# Minibinder substitutions against an Akanthomyces cell wall galactomannoprotein

The target is a cell wall galactomannoprotein from Akanthomyces.

Target sequence: MRFNFRAIALSIGAAACLIHAVEASAATDAMTNIKDMIGDLDSVISKWNGKPLGSIIIAAKSQKIKKQVDKTTQIFQDMGKRTILDERELITAAAGALKNLGQATATLLQAKDQFFKLPMGSAIVFGILKALESSANKMTKQIVSGAPFGLEAEEKAMQSQVAEVFKKTLASFE

Starting minibinder: MFSEEEREELREIDSETLERMFEMFGRAYRENFDDGNEDEFDARMAAFRRELEEELEEFKRRRRR

Folding the sequences together gives this model.
């Protein structure tokens, strides 16, 4: 094996390409999962009857979303700089997640009075929002840091939209 | 009405998970709504614990019918 320097270099290059392709697919799948989990949370909040047990389900699902976001942040961190080919499906999934985030936060605001009737209801809302905001901002920061040449502005715009959604939603519950 | 997945999650909630959630809620309350009234905080937390435990027990009874 040490006699063929070109074969060693080709093997290293092939392994790096395979590792990168797996990570790009995993990033898209993870983002799609985040999108779907936010959609499920939106549905749960919209159907909530205002009683304490449903608020525990809402909190538990939010915590699962946070864990998935933190895991996804690690995937982007491991990928480093991405290529335009890596972004095609990822941007579609990320846009879907942002759309679902906007809808879920609107639904949450419509349920504001139900939360405030619970003895600790406002704390449940802030606990959910602050935990998700922290993790979401870490994820979008990592996404922008690895943005392919030519997509930095678009990914920064999405980062700003995510941050604005959380900031506005938190301000509406003060 | 809870979905089947949500019902399964409720069946699996244990006291350790509930305590973590109550700790998170208490911390969020103090950080965002702290008016320094410890008696009000304790009363709110106690009321929430009581109401939740009653609803959870009722849920578990209905499921076993």
């Amino acid at each position: 094996m040490r006699f063929n320097f070109r074969a060693i270099a080709l093997s290293i290059g092939a392994a790096a390409c395979l590792i990168h392709a797996v990570e790009a697919s995993a990033a898209t799948d993870a983002m799609t999962n985040i999108k779907d989990m936010i959609g499920d949370l939106d549905s749960v909040i919209s159907k909530w009857n205002g009683k304490p047990l449903g608020s525990i389900i809402i909190a538990a699902k939010s915590q699962k979303i946070k864990k998935q976001v933190d895991k996804t942040t690690q995937i982007f961190q491991d990928m480093g700089k991405r290529t335009i080919l890596d972004e095609r499906e990822l941007i579609t999934a990320a846009a879907g997640a942002l759309k679902n985030l906007g809808q879920a936060t609107a639904t949450l605001l419509q349920a504001k009075d139900q939360f405030f009737k619970l003895p600790m209801g406002s704390a449940i809302v802030f606990g959910i929002l602050k935990a998700l905001e922290s993790s979401a901002n870490k994820m979008t920061k990592q996404i922008v840091s690895g943005a392919p040449f030519g997509l930095e502005a678009e990914e920064k715009a999405m980062q700003s939209q995510v941050a604005e959604v959380f900031k506005k939603t938190l301000a509406s519950f003060e | 009405m809870f979905s089947e997945e949500e019902r399964e999650e409720l069946r699996e909630i244990d006291s350790e998970t509930l305590e973590r959630m109550f700790e998170m809620f208490g911390r969020a309350y103090r950080e965002n709504f702290d008016d320094g009234n410890e008696d009000e905080f304790d009363a709110r937390m106690a009321a929430f614990r009581r109401e939740l435990e009653e609803e959870l027990e009722e849920f578990k009874r209905r499921r076993r019918r």

All structures and outcomes here are computed, and none has been checked by experiment.

## p.Phe25Val and p.Leu56Gly

The predicted outcome of p.Phe25Val with p.Leu56Gly is a large loss of target engagement, so the starting sequence remains the working design. Binder Phe25 lies against target Ile56, Ala59 and Ile124, and binder Leu56 against target Leu53. The mutant cannot be placed reliably. Both substitutions remove hydrophobic bulk, and glycine may loosen helix 3, so either could be responsible.

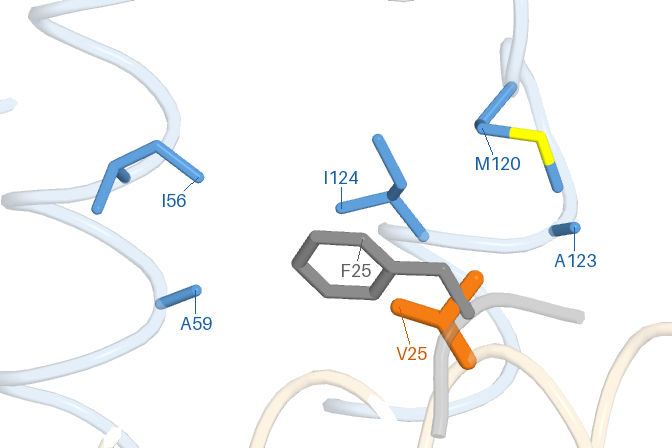
The p.Phe25Val site, with the old side chain gray, the new one orange, and target residues including Ile56, Ala59 and Ile124 blue. Here and below, any dashes link polar atoms that lie close in one sampled model; the description keeps to bonds found in a majority of the models.

## p.Asn32Phe

When p.Asn32Phe is introduced into the working design, predicted binding is greatly weakened. Binder Asn32, in helix 2, rests on target Phe126. Pairing two aromatic rings sounds attractive, but no dependable complex emerges, perhaps because the site lacks room for another ring.

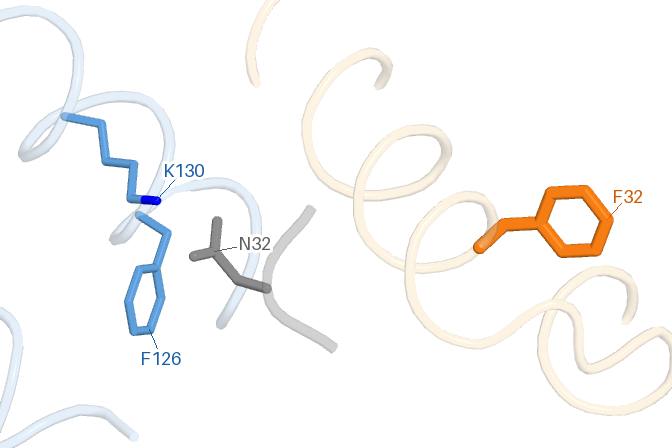
The p.Asn32Phe mutant overlaid on the earlier pose, beside target Phe126 and Lys130.

## p.Leu52Asp

With p.Leu52Asp in place, the binder is predicted to fall far short of the working design. Binder Leu52, in helix 3, covers target Pro52, Leu53 and Ile56. The mutant's position is uncertain, but burying a carboxylate against these nonpolar residues would probably be costly.

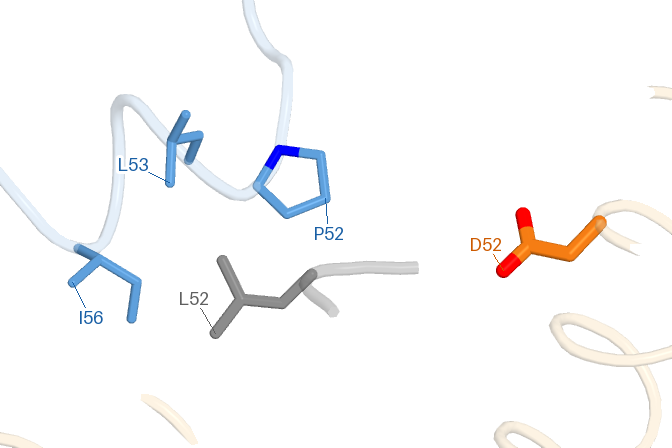
The p.Leu52Asp mutant overlaid on the earlier pose, beside target Pro52, Leu53 and Ile56.

## p.Leu10Arg and p.Phe25Thr

Predicted affinity for the mutant carrying p.Leu10Arg and p.Phe25Thr drops sharply. Binder Leu10, in helix 1, meets target Leu53 and Ile57, while binder Phe25 bridges target Ile56 and Ile124. No trustworthy arrangement is found afterwards. Both substitutions bring polarity to a greasy surface, and their effects cannot be separated.

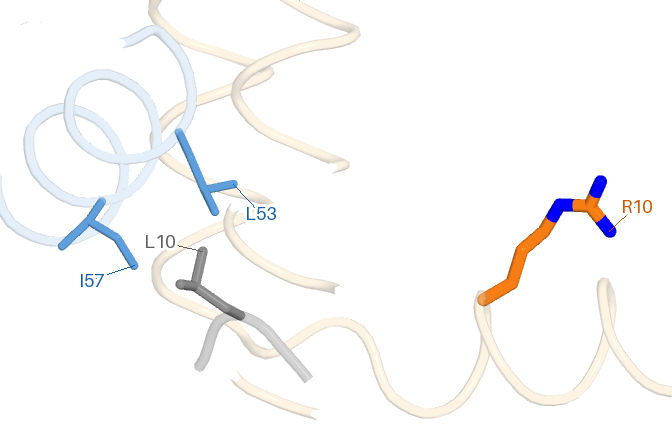
The p.Leu10Arg substitution overlaid on the earlier pose, near target Leu53 and Ile57.

## p.Ala47Val and p.Glu55Gln

The modelled result of p.Ala47Val with p.Glu55Gln is a loss of engagement. Binder Ala47 touches target Pro119. Binder Glu55 lies along target Lys51 and Leu53 and hydrogen bonds to the latter's backbone. The new contacts are unresolved: valine may crowd the proline, or neutral glutamine may forfeit an attraction to the lysine.

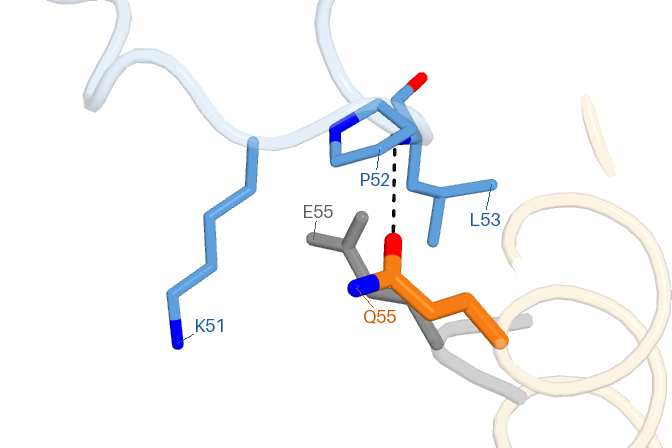
The p.Glu55Gln site with target Lys51, Pro52 and Leu53.

## p.Asn32Thr and p.Glu55Ile

When p.Asn32Thr and p.Glu55Ile enter the working design, computed binding is much weaker, with no clear placement on the target. Isoleucine's side chain cannot reproduce the hydrogen bond from binder Glu55 to the backbone of target Leu53. Threonine might also fit less well than asparagine against target Phe126, though neither effect is isolated.

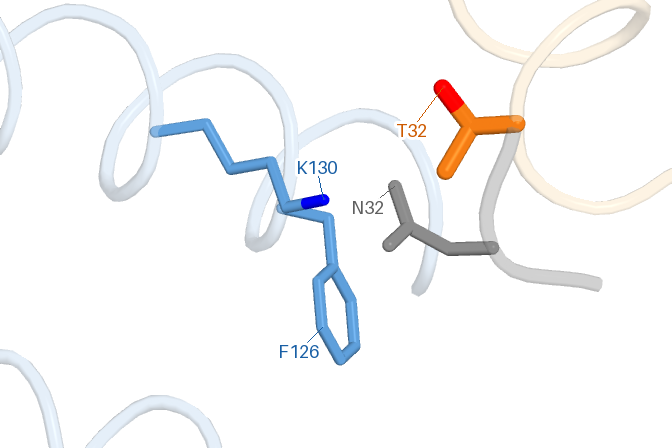
The p.Asn32Thr substitution overlaid on the earlier pose, near target Phe126 and Lys130.

## p.Met45Phe and p.Leu52Lys

With p.Met45Phe and p.Leu52Lys in place, the binder is expected to underperform the working design badly. Binder Met45 contacts target Met120, and binder Leu52 occupies the patch around target Leu53. The mutant's geometry is unreliable. A buried lysine plausibly suffers as aspartate does, although the rigid ring at binder position 45 could contribute.

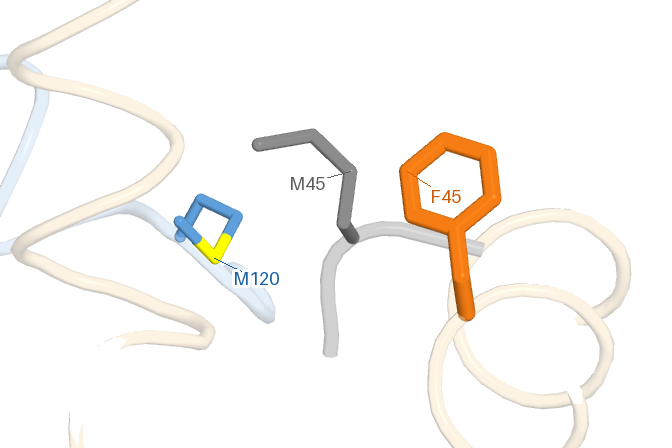
The p.Met45Phe substitution overlaid on the earlier pose, next to target Met120.

## p.Glu55Lys

Predicted affinity for the p.Glu55Lys mutant goes down steeply, and no convincing bound arrangement remains. Binder Glu55 accepts a hydrogen bond from the backbone of target Leu53, right beside target Lys51. Lysine cannot accept that bond and brings like charges together, which likely explains the decline.

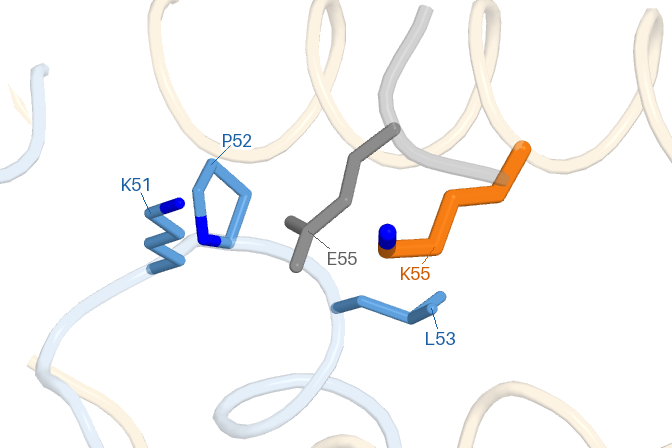
The p.Glu55Lys mutant overlaid on the earlier pose, beside target Lys51, Pro52 and Leu53.

## p.Ala28Ser

The predicted outcome of p.Ala28Ser for target engagement is an improvement, and the substitution joins the working design. Binder Ala28, in helix 2, simply touches target Ala123. Serine keeps that contact and adds hydrogen bonds to the backbone of target Ala123 and Gly127.

A small hydroxyl seems well suited to a spot where short target side chains leave the backbone accessible. This apparently outweighs the contacts lost between binder Phe2 and target Gly54, and between binder Phe41 and target Met120.

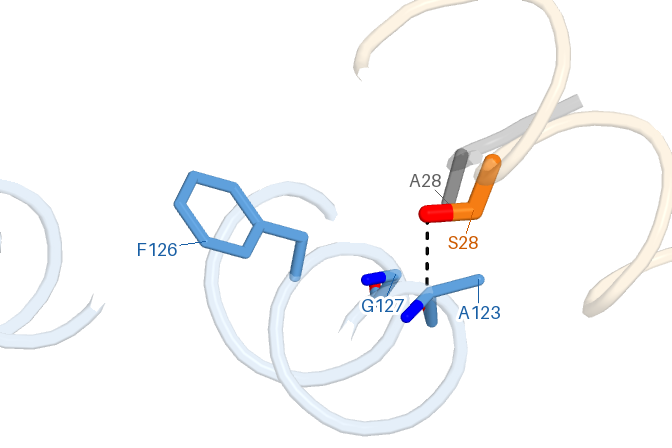
The p.Ala28Ser site with target Ala123, Phe126 and Gly127.

## p.Tyr29Phe and p.Glu51Val

When p.Tyr29Phe and p.Glu51Val are added to the working design, predicted binding is severely weakened. Binder Tyr29 sits against target Met120 and Ala123, and binder Glu51 against target Pro119. The mutant has no well-defined placement. Neither original side chain shows a hydrogen bond to the target, so the contacts do not explain a loss this large.

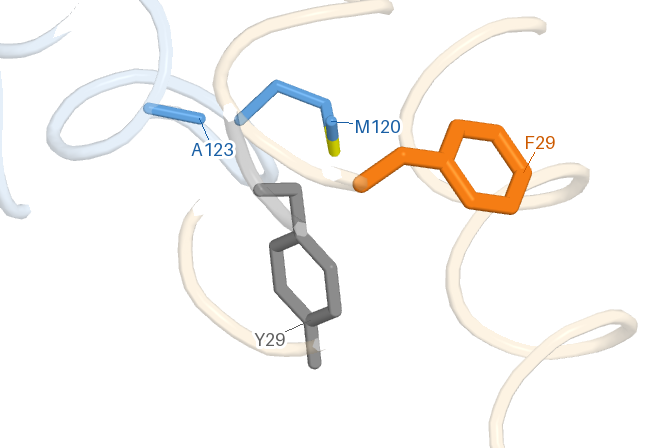
The p.Tyr29Phe substitution overlaid on the earlier pose, near target Met120 and Ala123.

## p.Asn32Ile and p.Glu51Arg

With p.Asn32Ile and p.Glu51Arg in place, the binder is predicted to trail the working design by a wide margin and cannot be positioned with confidence. In the working design, binder Asn32 touches target Phe126 and hydrogen bonds to target Lys130, a bond isoleucine cannot make. The charge reversal beside target Pro119 may also matter.

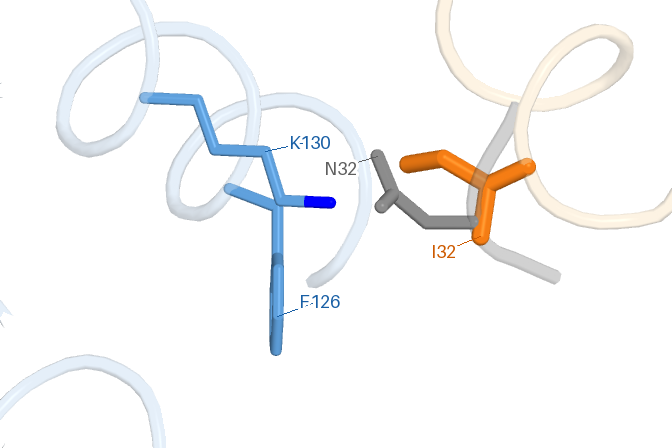
The p.Asn32Ile substitution overlaid on the earlier pose, near target Phe126 and Lys130.

## p.Asn32Lys and p.Phe48Leu

Predicted affinity for the mutant combining p.Asn32Lys and p.Phe48Leu falls a long way. Binder Lys32 keeps target Phe126 and bonds to the backbone of target Phe173, but loses target Lys130. Binder Phe48 spans target Pro52, Ile56, Pro119, Met120 and Ile124, of which leucine reaches only Met120.

The hydrogen bonds from binder Ser28 to target Ala123 and from binder Arg44 to target Pro119 also disappear. An underfilled interface is a plausible cause, but the lysine may share the blame.

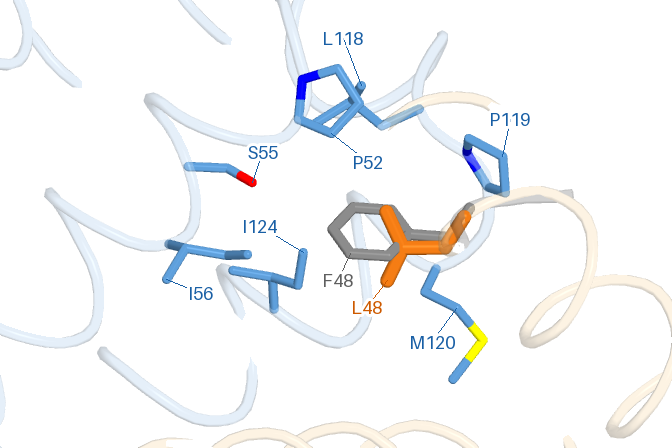
The p.Phe48Leu site with target residues including Pro52, Ile56, Pro119, Met120 and Ile124.

## p.Phe33His

The computed effect of p.Phe33His on engagement is a loss. Binder Phe33 lies across target Ser122, Ala123 and Phe126, whereas histidine makes only a hydrogen bond to Ser122. That bond apparently fails to repay the nonpolar packing given up.

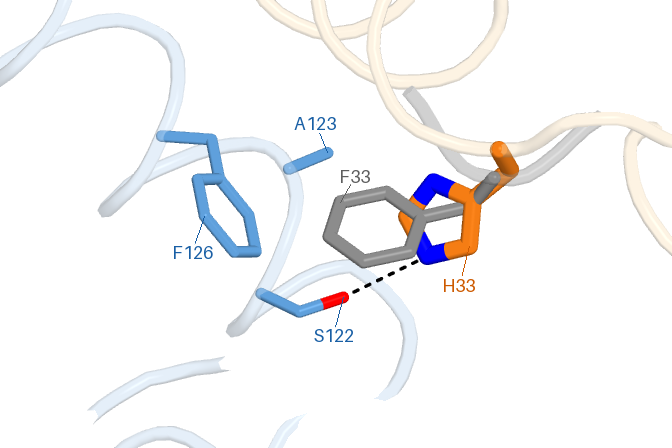
The p.Phe33His site with target Ser122, Ala123 and Phe126.

## p.Met45Asp

When p.Met45Asp goes into the working design, modelled binding is far weaker, and the complex becomes uncertain. Binder Met45 offers target Met120 a flexible, nonpolar partner. Aspartate is shorter and prefers water, so it probably cannot fill that role.

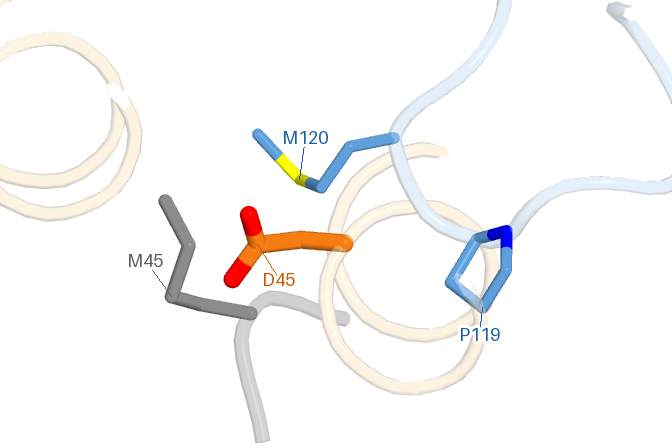
The p.Met45Asp mutant overlaid on the earlier pose, beside target Pro119 and Met120.

## p.Phe48Gln

With p.Phe48Gln in place, the binder is predicted to do much worse than the working design. Glutamine retains target Pro119 and Met120 but lets go of Pro52, Ile56 and Ile124, and binder Ser28 loses its hold on target Ala123. This single substitution suggests that the phenyl ring matters because it reaches both stretches of the target at once, which leucine also fails to do.

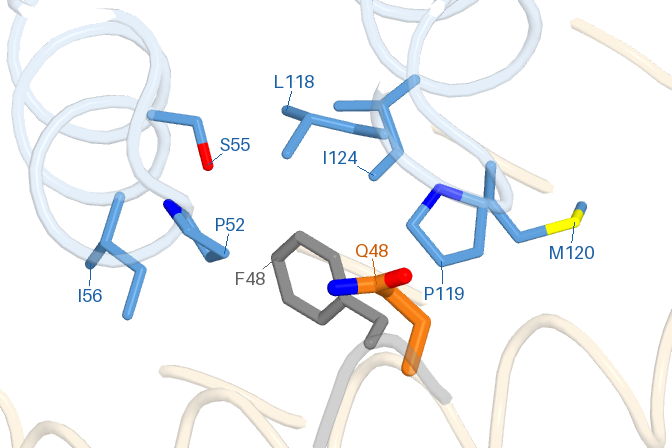
The p.Phe48Gln site with target residues including Pro52, Ile56, Pro119, Met120 and Ile124.

## p.Leu52Met

Predicted affinity for the p.Leu52Met mutant goes down greatly. Like leucine, methionine touches target Pro52, Leu53 and Ile56, although binder Leu18 loses contact with target Ile56. The contacts hardly account for such a drop. Since a nonpolar replacement also fares poorly here, leucine's branched shape may matter alongside its hydrophobicity.

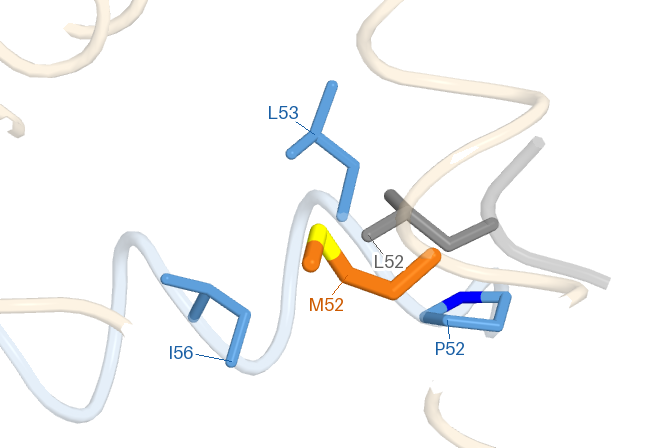
The p.Leu52Met site with target Pro52, Leu53 and Ile56.

## p.Tyr29Leu

The predicted outcome of p.Tyr29Leu is reduced engagement. Leucine keeps tyrosine's contact with target Met120 but trades target Ala123 for Ile124. Elsewhere, binder Phe48 gains target Leu118, while binder Glu9 loses a salt bridge to target Lys61 and binder Leu18 leaves target Ile56. Such scattered changes suggest that the binder settles differently without the tyrosine.

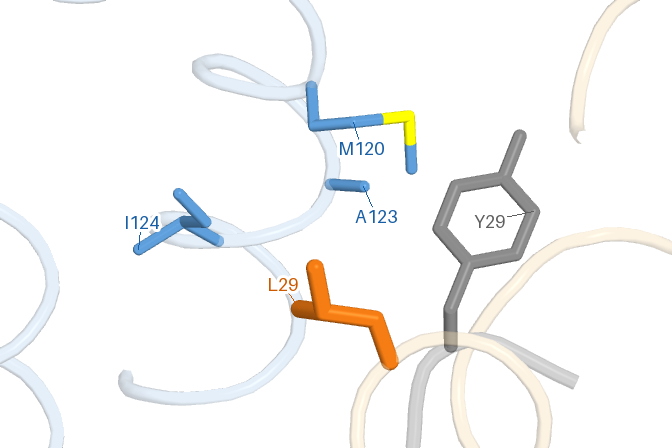
The p.Tyr29Leu site, with the old binder overlaid on the new pose, near target Met120, Ala123 and Ile124.

## p.Phe2Tyr and p.Glu12Phe

When p.Phe2Tyr and p.Glu12Phe are introduced into the working design, predicted binding is improved, and both are carried forward. Binder Phe2, in the N-terminal loop, touches target Leu53, whereas Tyr2 has no consistent partner in this mutant. In helix 1, binder Glu12 makes no lasting contact, but Phe12 reaches target Ile57, Ala60 and Lys64.

Binder Glu9 and Ile13 also gain target Ile57, while binder Leu56 loses target Leu53. Broader nonpolar coverage by helix 1 is a reasonable explanation, but neither substitution is tested alone.

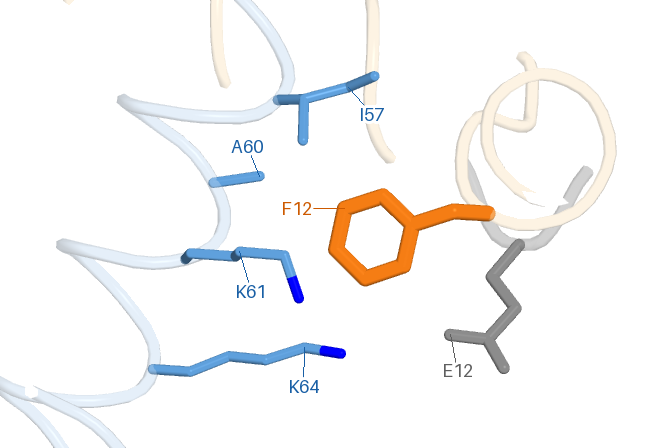
The p.Glu12Phe site with target Ile57, Ala60, Lys61 and Lys64.

## p.Glu9Tyr

With p.Glu9Tyr in place, the binder is predicted to outperform the working design, and the substitution is kept. Binder Glu9 forms salt bridges to target lysines in earlier designs, but by now only touches target Ile57. Tyrosine holds that contact and extends to target Ala60. Its ring probably suits this nonpolar surface better than an unpaired carboxylate does.

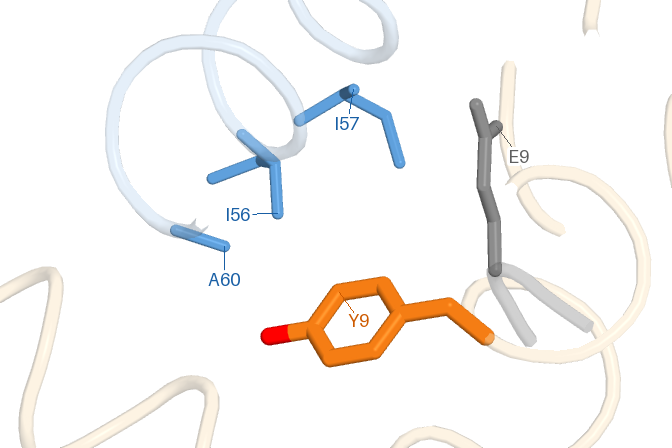
The p.Glu9Tyr site, with the old binder overlaid on the new pose, near target Ile56, Ile57 and Ala60.

## The final design

The best design carries p.Phe2Tyr, p.Glu9Tyr, p.Glu12Phe and p.Ala28Ser. Its predicted binding is far better than that of the starting minibinder, and its interface is modelled with confidence.

Final sequence: MYSEEEREYLRFIDSETLERMFEMFGRSYRENFDDGNEDEFDARMAAFRRELEEELEEFKRRRRR

In this complex, binder Tyr2 touches target Leu53 and hydrogen bonds to the backbone of target Gly54, while binder Phe12 no longer shows a persistent contact. That is another reason not to credit either one alone.

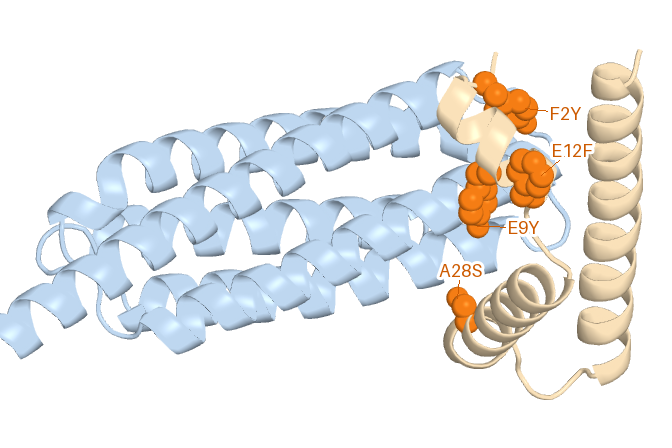
The whole final complex, with the target pale blue, the binder pale orange and the substituted side chains as orange spheres.

## What this target wants from a binder

The predictions favor hydrophobic coverage of two target stretches, Pro52 to Ala60 and Pro119 to Phe126. Binder Phe25 and Phe48 bridge them, with binder Leu10 and Leu52 on the first and Tyr29, Phe33 and Met45 on the second. Single substitutions support keeping the side chains at binder positions 29, 33, 45, 48 and 52, while the case for 10 and 25 rests on paired changes. Tyrosine at binder position 9 extends the coverage.

Polar groups are favored where they have a specific partner: binder Ser28 at the backbone of target Ala123 and Gly127, binder Asn32 at target Lys130, and binder Glu55 at the backbone of target Leu53.

The predictions argue against putting charge into the hydrophobic contacts, shrinking the bridging rings, placing a bulky ring at binder position 32 or reversing the charge at 55. Even a conservative swap deserves caution, as methionine in place of binder Leu52 is strongly disfavored.